Interviewer: The target is a SnoaL-like domain-containing protein from Flavobacteriales: MKQTVIQSKRKKVHLIALLLLISFSIQAQVNSQEEINTKQTVDKFFGYVGAKNPEKIASMVSENVDWYIFESKYMPWTGHRSKREEISELFKTLFSYFIDGSEKLEAQSILIQGKEVAVFGFVERTVKKNGNHFKMPLAIHITVENNLISKFSLYEETLIIEKALK

The starting binder is a nanobody: EVQLVESGGGLVQPGGSLTLSCAASGFNIILFAMAWYRQAPGKKRELVAGIASDGSINYMDSVKGRFTISRDNAKNSVYLQMNSLRAEDTAVYYCARLFLLSPDSEGYVSSWGQGTLVTVSS

The two are predicted to dock like this:
């Protein structure tokens, strides 16, 4: 067994392993920081939603946005929007339908990857006009670009809300 | 699967110290607000200390200056250093992952640990 050949193979294996470890470390750090920024943006957005401040909610949304709430003609805050200023009006309308402080969001699953967050859970609200209470499942998919929401998609059991609004 | 495993509870004399640990798996703790809650027999579970994803920290008034929350992102763990312990600190302590960060909305715990008992008794 030639000692020079064995030592050269050990040096190559150490170098390859070191390069792989450095590469994995750099990639893990980049992914972690992006996901931190994503989650902090989403947290701040939901914080403003909880504070019921339409102008601050809209400030978390990009000027041009892909915004969708599963549409119902009985629910004027639903449907597609594409401009930041439409978002503040949307939330003013939404808040006008429900008793202040009646909202509860239960997040059963929260998935974070890169620029995206998905939330699966339930929401409860009480209708202002008639006092009807409802609880329904929902899913929310959010994309963050430049610390602003660039895409927002909300899917919920629309029939439950429509019945509660009667 | 999200898991939170607390350890470090036990029996301690008044004025003593304990360190609680919470090992998290199934998620990265840096992405969430993390907190310690406690529940004494017959009482509601109450927030003791929280650390937000950006590192900002808050404490309930009765533990300020005695308790320190911290985290180690490399170990995916959260800690509660409890000094100058009093009888009223006796409780089951729970590690929690929070969904919402904002103080303007009700905090929602998305995951709980099983708890670790702290008994402060002479």
């Amino acid at each position: 067994m030639k000692q020079t050949v064995i030592q050269s193979k050990r040096k190559k294996v150490h170098l390859i392993a070191l390069l792989l470890l450095i590469s994995f470390s750099i990639q893990a750090q980049v992914n972690s920081q992006e996901e931190i920024n994503t989650k902090q943006t989403v947290d701040k957005f939901f914080g403003y939603v909880g504070a019921k401040n339409p102008e601050k909610i809209a400030s978390m949304v990009s000027e041009n946005v892909d915004w969708y709430i599963f549409e119902s003609k009985y629910m004027p805050w639903t449907g597609h929007r594409s401009k930041r200023e439409e978002i503040s009006e949307l939330f003013k309308t939404l808040f006008s339908y429900f008793i202040d402080g009646s909202e509860k969001l239960e997040a059963q699953s929260i998935l974070i990857q890169g620029k995206e967050v998905a939330v699966f859970g339930f929401v409860e609200r009480t209708v202002k006009k008639n006092g009807n209470h409802f609880k329904m499942p929902l899913a929310i998919h959010i994309t963050v670009e430049n610390n602003l929401i660039s895409k927002f998609s909300l899917y919920e059991e629309t029939l439950i809300i429509e019945k509660a609004l009667k | 699967e999200v898991q939170l495993v607390e350890s470090g509870g036990g029996l301690v004399q008044p004025g003593g110290s304990l360190t609680l640990s919470c090992a998290a798996s199934g998620f990265n703790i840096i992405l969430f607000a993390m907190a310690w809650y406690r529940q004494a027999p017959g009482k509601k579970r109450e927030l003791v200390a929280g650390i937000a994803s950006d590192g900002s920290i808050n404490y309930m008034d009765s533990v300020k200056g005695r308790f320190t929350i911290s985290r180690d992102n490399a170990k995916n763990s959260v800690y509660l250093q409890m000094n100058s312990l009093r009888a009223e600190d006796t409780a089951v302590y729970y590690c929690a992952r929070l969904f919402l960060l904002s103080p303007d909305s009700e905090g929602y715990v998305s995951s709980w640990g099983q708890g670790t008992l702290v008994t402060v008794s002479s």

Where do they meet?

Designer: The site combines a helical stretch of the target, from E35 to A51, with its strand residues L105, A107, I110, I112 and V119. The nanobody starts out using I30, L31 and F32 in CDR1, and F99 and L100 in CDR3. Numbering is sequential along each chain, with no antibody scheme. All structures and binding changes here come from a model's prediction of each variant's interface, not from measurement.

Interviewer: What does S53→T do in the nanobody's CDR2?

Designer: The serine only grazes target Q40 and D43. With threonine, predicted affinity rises, and this mutant becomes the current lead. T53 makes a backbone hydrogen bond to Q40, perhaps because branching steadies the loop.

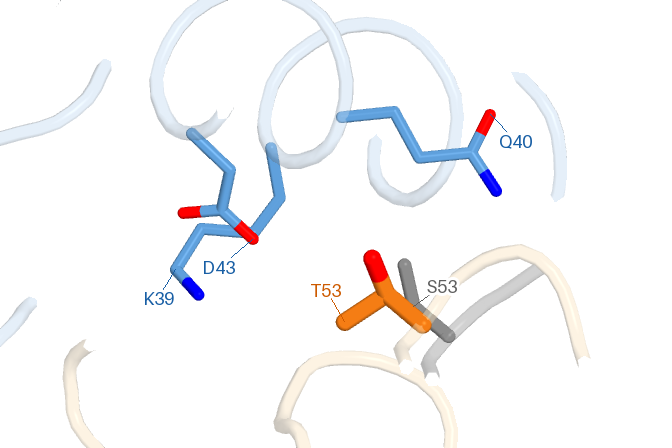
S53→T beside target K39, Q40 and D43, with the old side chain gray, the new one orange and target residues blue. The close-ups each come from a single predicted structure, whose polar contacts are dashed; some don't hold up in repeat predictions, and the text doesn't count them.

Interviewer: And Y108→V in CDR3?

Designer: The tyrosine has no lasting contact with the target. The substitution is predicted to strengthen binding, so it is kept. V108 rests against target L105, and binder L100 regains a contact with target F46. A compact hydrophobic side chain seems to fit this strand better.

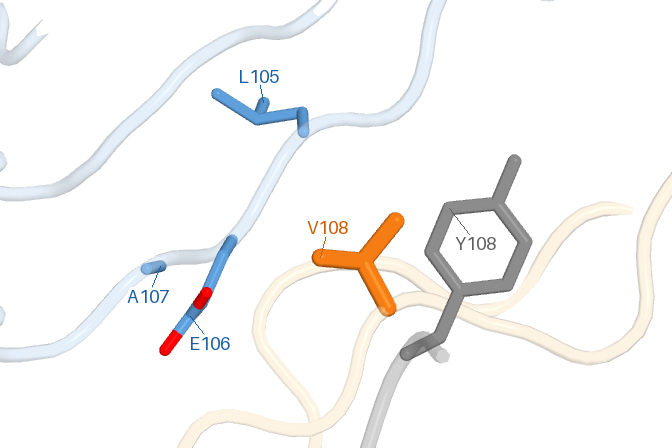
Y108→V near target L105, E106 and A107.

Interviewer: What about V108→H, replacing that partner of target L105?

Designer: Predicted affinity falls, and valine stays. Histidine finds no stable contact, and binder T53 loses a hydrogen bond it has with target D43 in the current lead. A polar ring is probably a poor match for leucine.

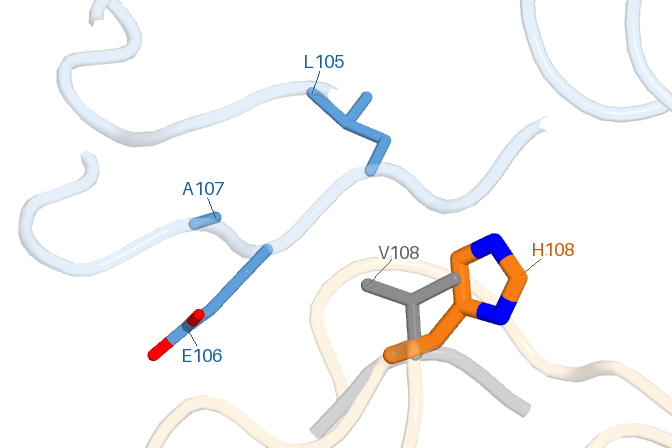
V108→H near target L105, E106 and A107.

Interviewer: How does F32→R fare in CDR1?

Designer: The phenylalanine lies against target K39, I110 and I112. The modelled interface deteriorates sharply, and the mutant cannot be placed reliably on the target. Arginine likely brings an unwelcome positive charge to a hydrophobic patch bordered by lysine.

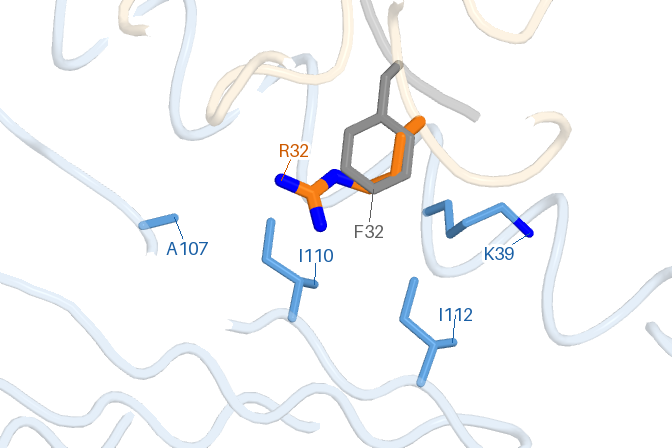
F32→R with target K39, I110 and I112.

Interviewer: What happens with L98→P in CDR3?

Designer: This leucine makes no consistent contact with the target. Predicted affinity is lower with proline, which makes none either, so contacts don't explain the result. Proline may distort the backbone leading into binder F99.

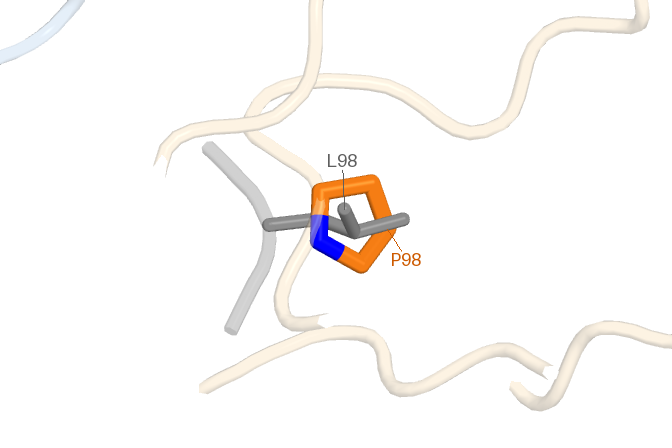
L98→P, with no target residue near enough to draw.

Interviewer: And V108→F, where valine touches target L105?

Designer: That is predicted to weaken binding. Phenylalanine still meets L105, so contact alone is not enough, and the ring may be too bulky to settle well.

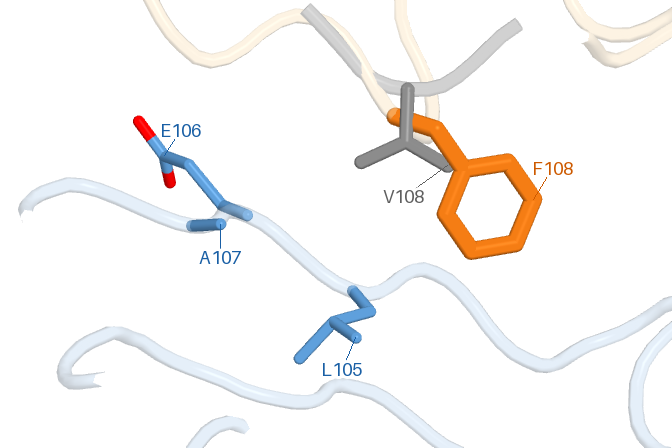
V108→F near target L105, E106 and A107.

Interviewer: What does F99→L do in CDR3?

Designer: F99 bridges the target's helix and strands, touching F46, L105, A107, I110 and V119. Predicted affinity falls steeply. The binder shifts, and leucine lies along target A107, Q108, S109 and I110, with a backbone hydrogen bond to K39. It apparently cannot replace the ring's reach toward F46, L105 and V119.

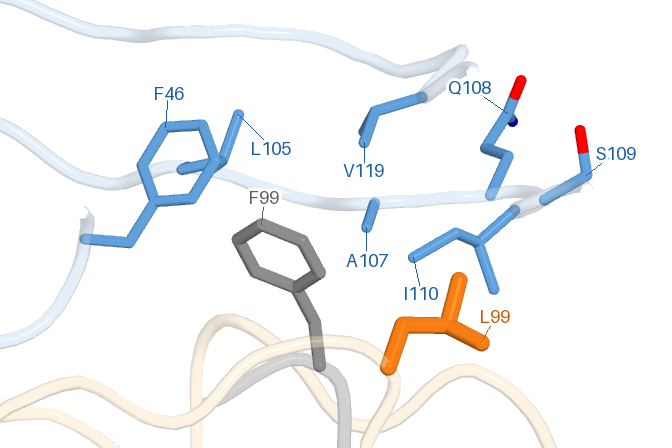
F99→L among target F46, L105, A107 to I110, and V119.

Interviewer: How about V108→L, again opposite target L105?

Designer: Predicted affinity is much lower than with valine. Leucine hardly brushes L105 despite being longer, which suggests that shape matters here as well as hydrophobicity.

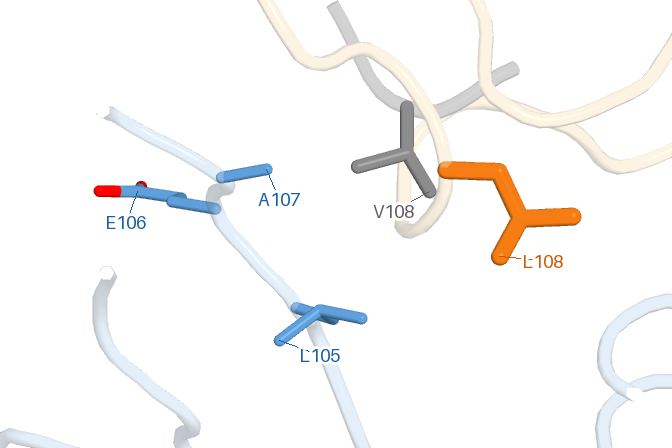
V108→L near target L105, E106 and A107.

Interviewer: And S110→T in the binder's CDR3?

Designer: The serine sits against target A107. Predicted affinity is essentially unchanged, so the current lead keeps serine. Threonine makes the same contact, and its extra methyl seems to add little.

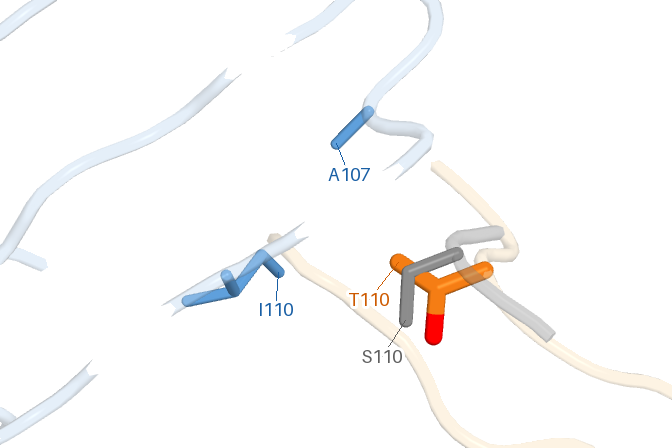
S110→T beside target A107 and I110.

Interviewer: What comes of L100→Y in the same loop?

Designer: The leucine touches target F46. The modelled interface improves greatly, and tyrosine joins T53 and V108 in the current lead. Y100 covers target D43, F46 and G47, while binder F99 gains a backbone hydrogen bond to target K39. The broad ring probably lies well on the helix where glycine leaves room.

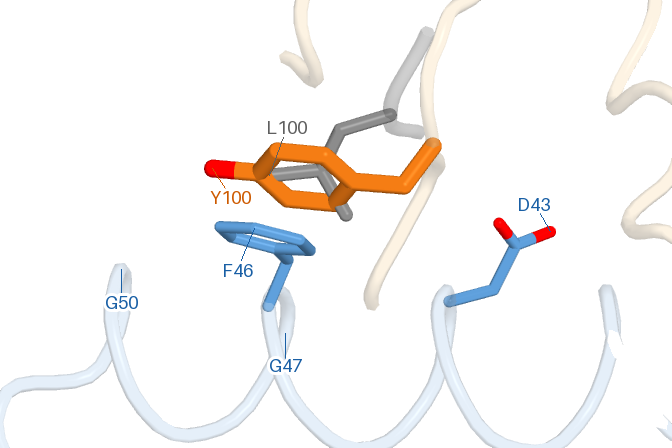
L100→Y with target D43, F46, G47 and G50.

Interviewer: Back in CDR2, what about T53→Y?

Designer: Threonine has its backbone hydrogen bond to target Q40 and another hydrogen bond to D43. Tyrosine is predicted to weaken binding severely, and no dependable arrangement of the complex emerges. The ring may simply be too large this close to the helix.

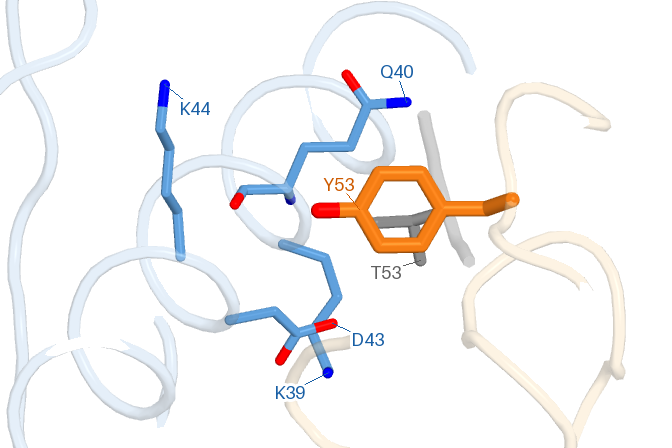
T53→Y near target K39, Q40, D43 and K44.

Interviewer: And T53→K, facing the same target Q40 and D43?

Designer: Predicted affinity falls a long way, and the binder's placement is again uncertain. Lysine could in principle pair with D43, but it is likely too long, and target K39 may repel it.

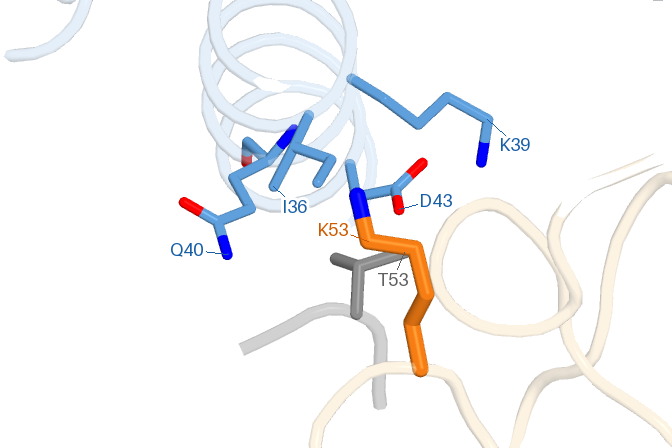
T53→K near target I36, K39, Q40 and D43.

Interviewer: What does L31→V do in CDR1?

Designer: The leucine nestles against target E35, I36 and I112 and makes a backbone hydrogen bond to K39. The modelled interface deteriorates. Valine keeps the packing partners but loses the bond, possibly because the backbone moves to accommodate the shorter side chain.

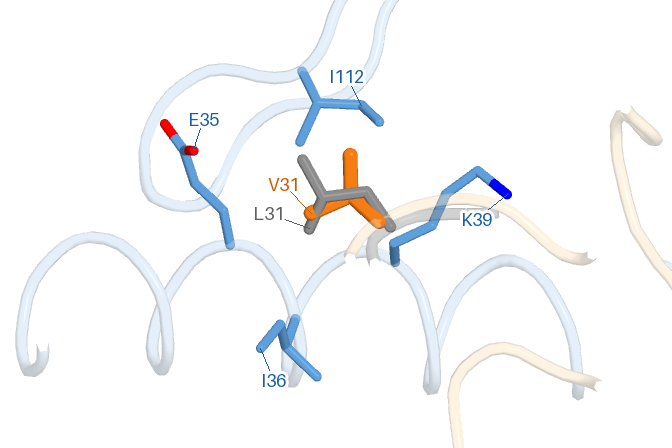
L31→V among target E35, I36, K39 and I112.

Interviewer: And R97→K at the base of CDR3?

Designer: Arginine just skims target I110. Predicted affinity holds about level, so arginine stays. Lysine has no persistent contact, and although binder S110 gains a hydrogen bond to the backbone of target A107, no net benefit shows.

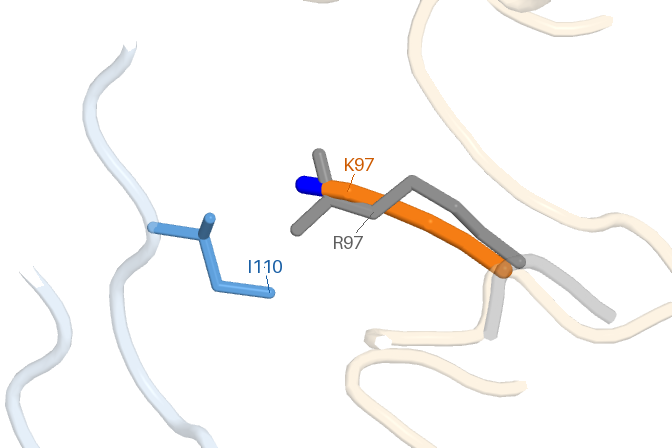
R97→K beside target I110.

Interviewer: What about E106→R in the binder's CDR3?

Designer: The glutamate has no regular partner on the target. Predicted affinity is higher with arginine, which enters the current lead. R106 only brushes target G50 and A51, so contacts explain little. The charge reversal may contribute at longer range.

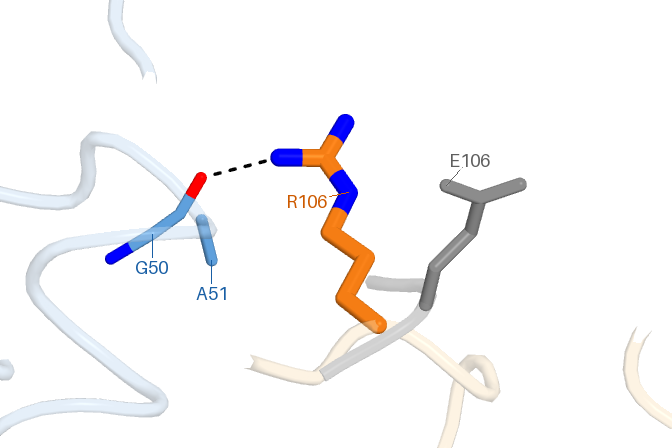
E106→R near target G50 and A51.

Interviewer: How does T53→I fare, given threonine's bonds to target Q40 and D43?

Designer: Predicted affinity falls. Isoleucine leans on target K39 and Q40 but makes neither hydrogen bond. It branches as threonine does, so the missing hydroxyl and added bulk are the likely causes.

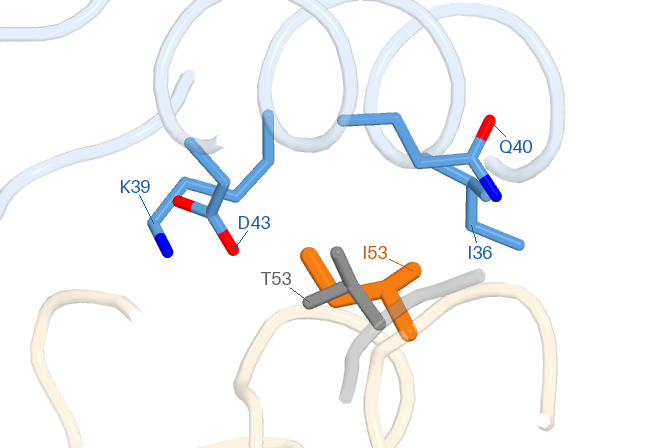
T53→I near target I36, K39, Q40 and D43.

Interviewer: And V108→F with Y100 and R106 now in the binder?

Designer: Valine still rests on target L105. This time the modelled interface deteriorates greatly. Phenylalanine touches target K104 and L105, while binder R106 ends up near target K52. Repulsion between R106 and K52 may compound the ring's poor fit.

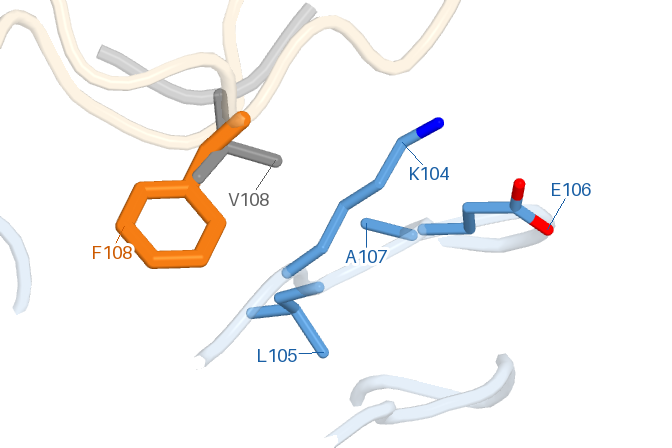
V108→F near target K104, L105, E106 and A107.

Interviewer: Which design ranks highest overall?

Designer: S53→T/L100→Y/E106→R/Y108→V, with a confidently modelled interface and much higher predicted affinity than the start: EVQLVESGGGLVQPGGSLTLSCAASGFNIILFAMAWYRQAPGKKRELVAGIATDGSINYMDSVKGRFTISRDNAKNSVYLQMNSLRAEDTAVYYCARLFYLSPDSRGVVSSWGQGTLVTVSS

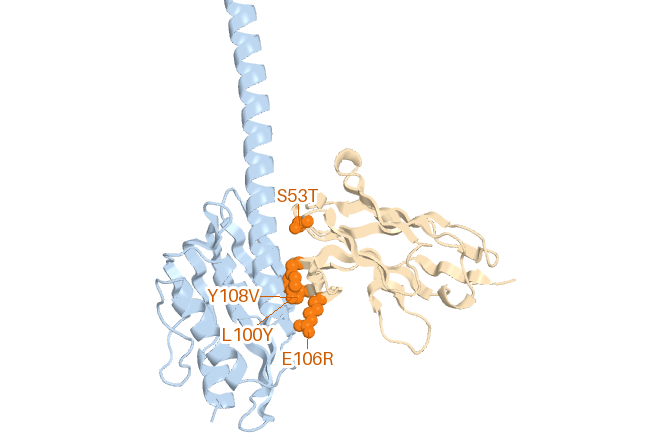
The final complex, with the target pale blue, the binder pale orange and side chains that differ from the start as orange spheres.

Interviewer: So what does this target want from a binder?

Designer: The predictions favor a hydrophobic core of binder residues: I30, L31 and F32 over the patch around target I36, I110 and I112, the F99 ring between helix and strands, and the Y100 ring along the helix at target F46 and G47. Backbone hydrogen bonds tie L31 and F99 to target K39.

Around that core they favor small, branched side chains: threonine at binder position 53, bonding to target Q40 and D43, and valine at 108, against target L105. Arginine is preferred to glutamate at binder position 106, while conservative substitutions at 97 and 110 matter little. They argue against larger side chains at 53 or 108, arginine at 32, proline at 98, and trimming L31 or F99.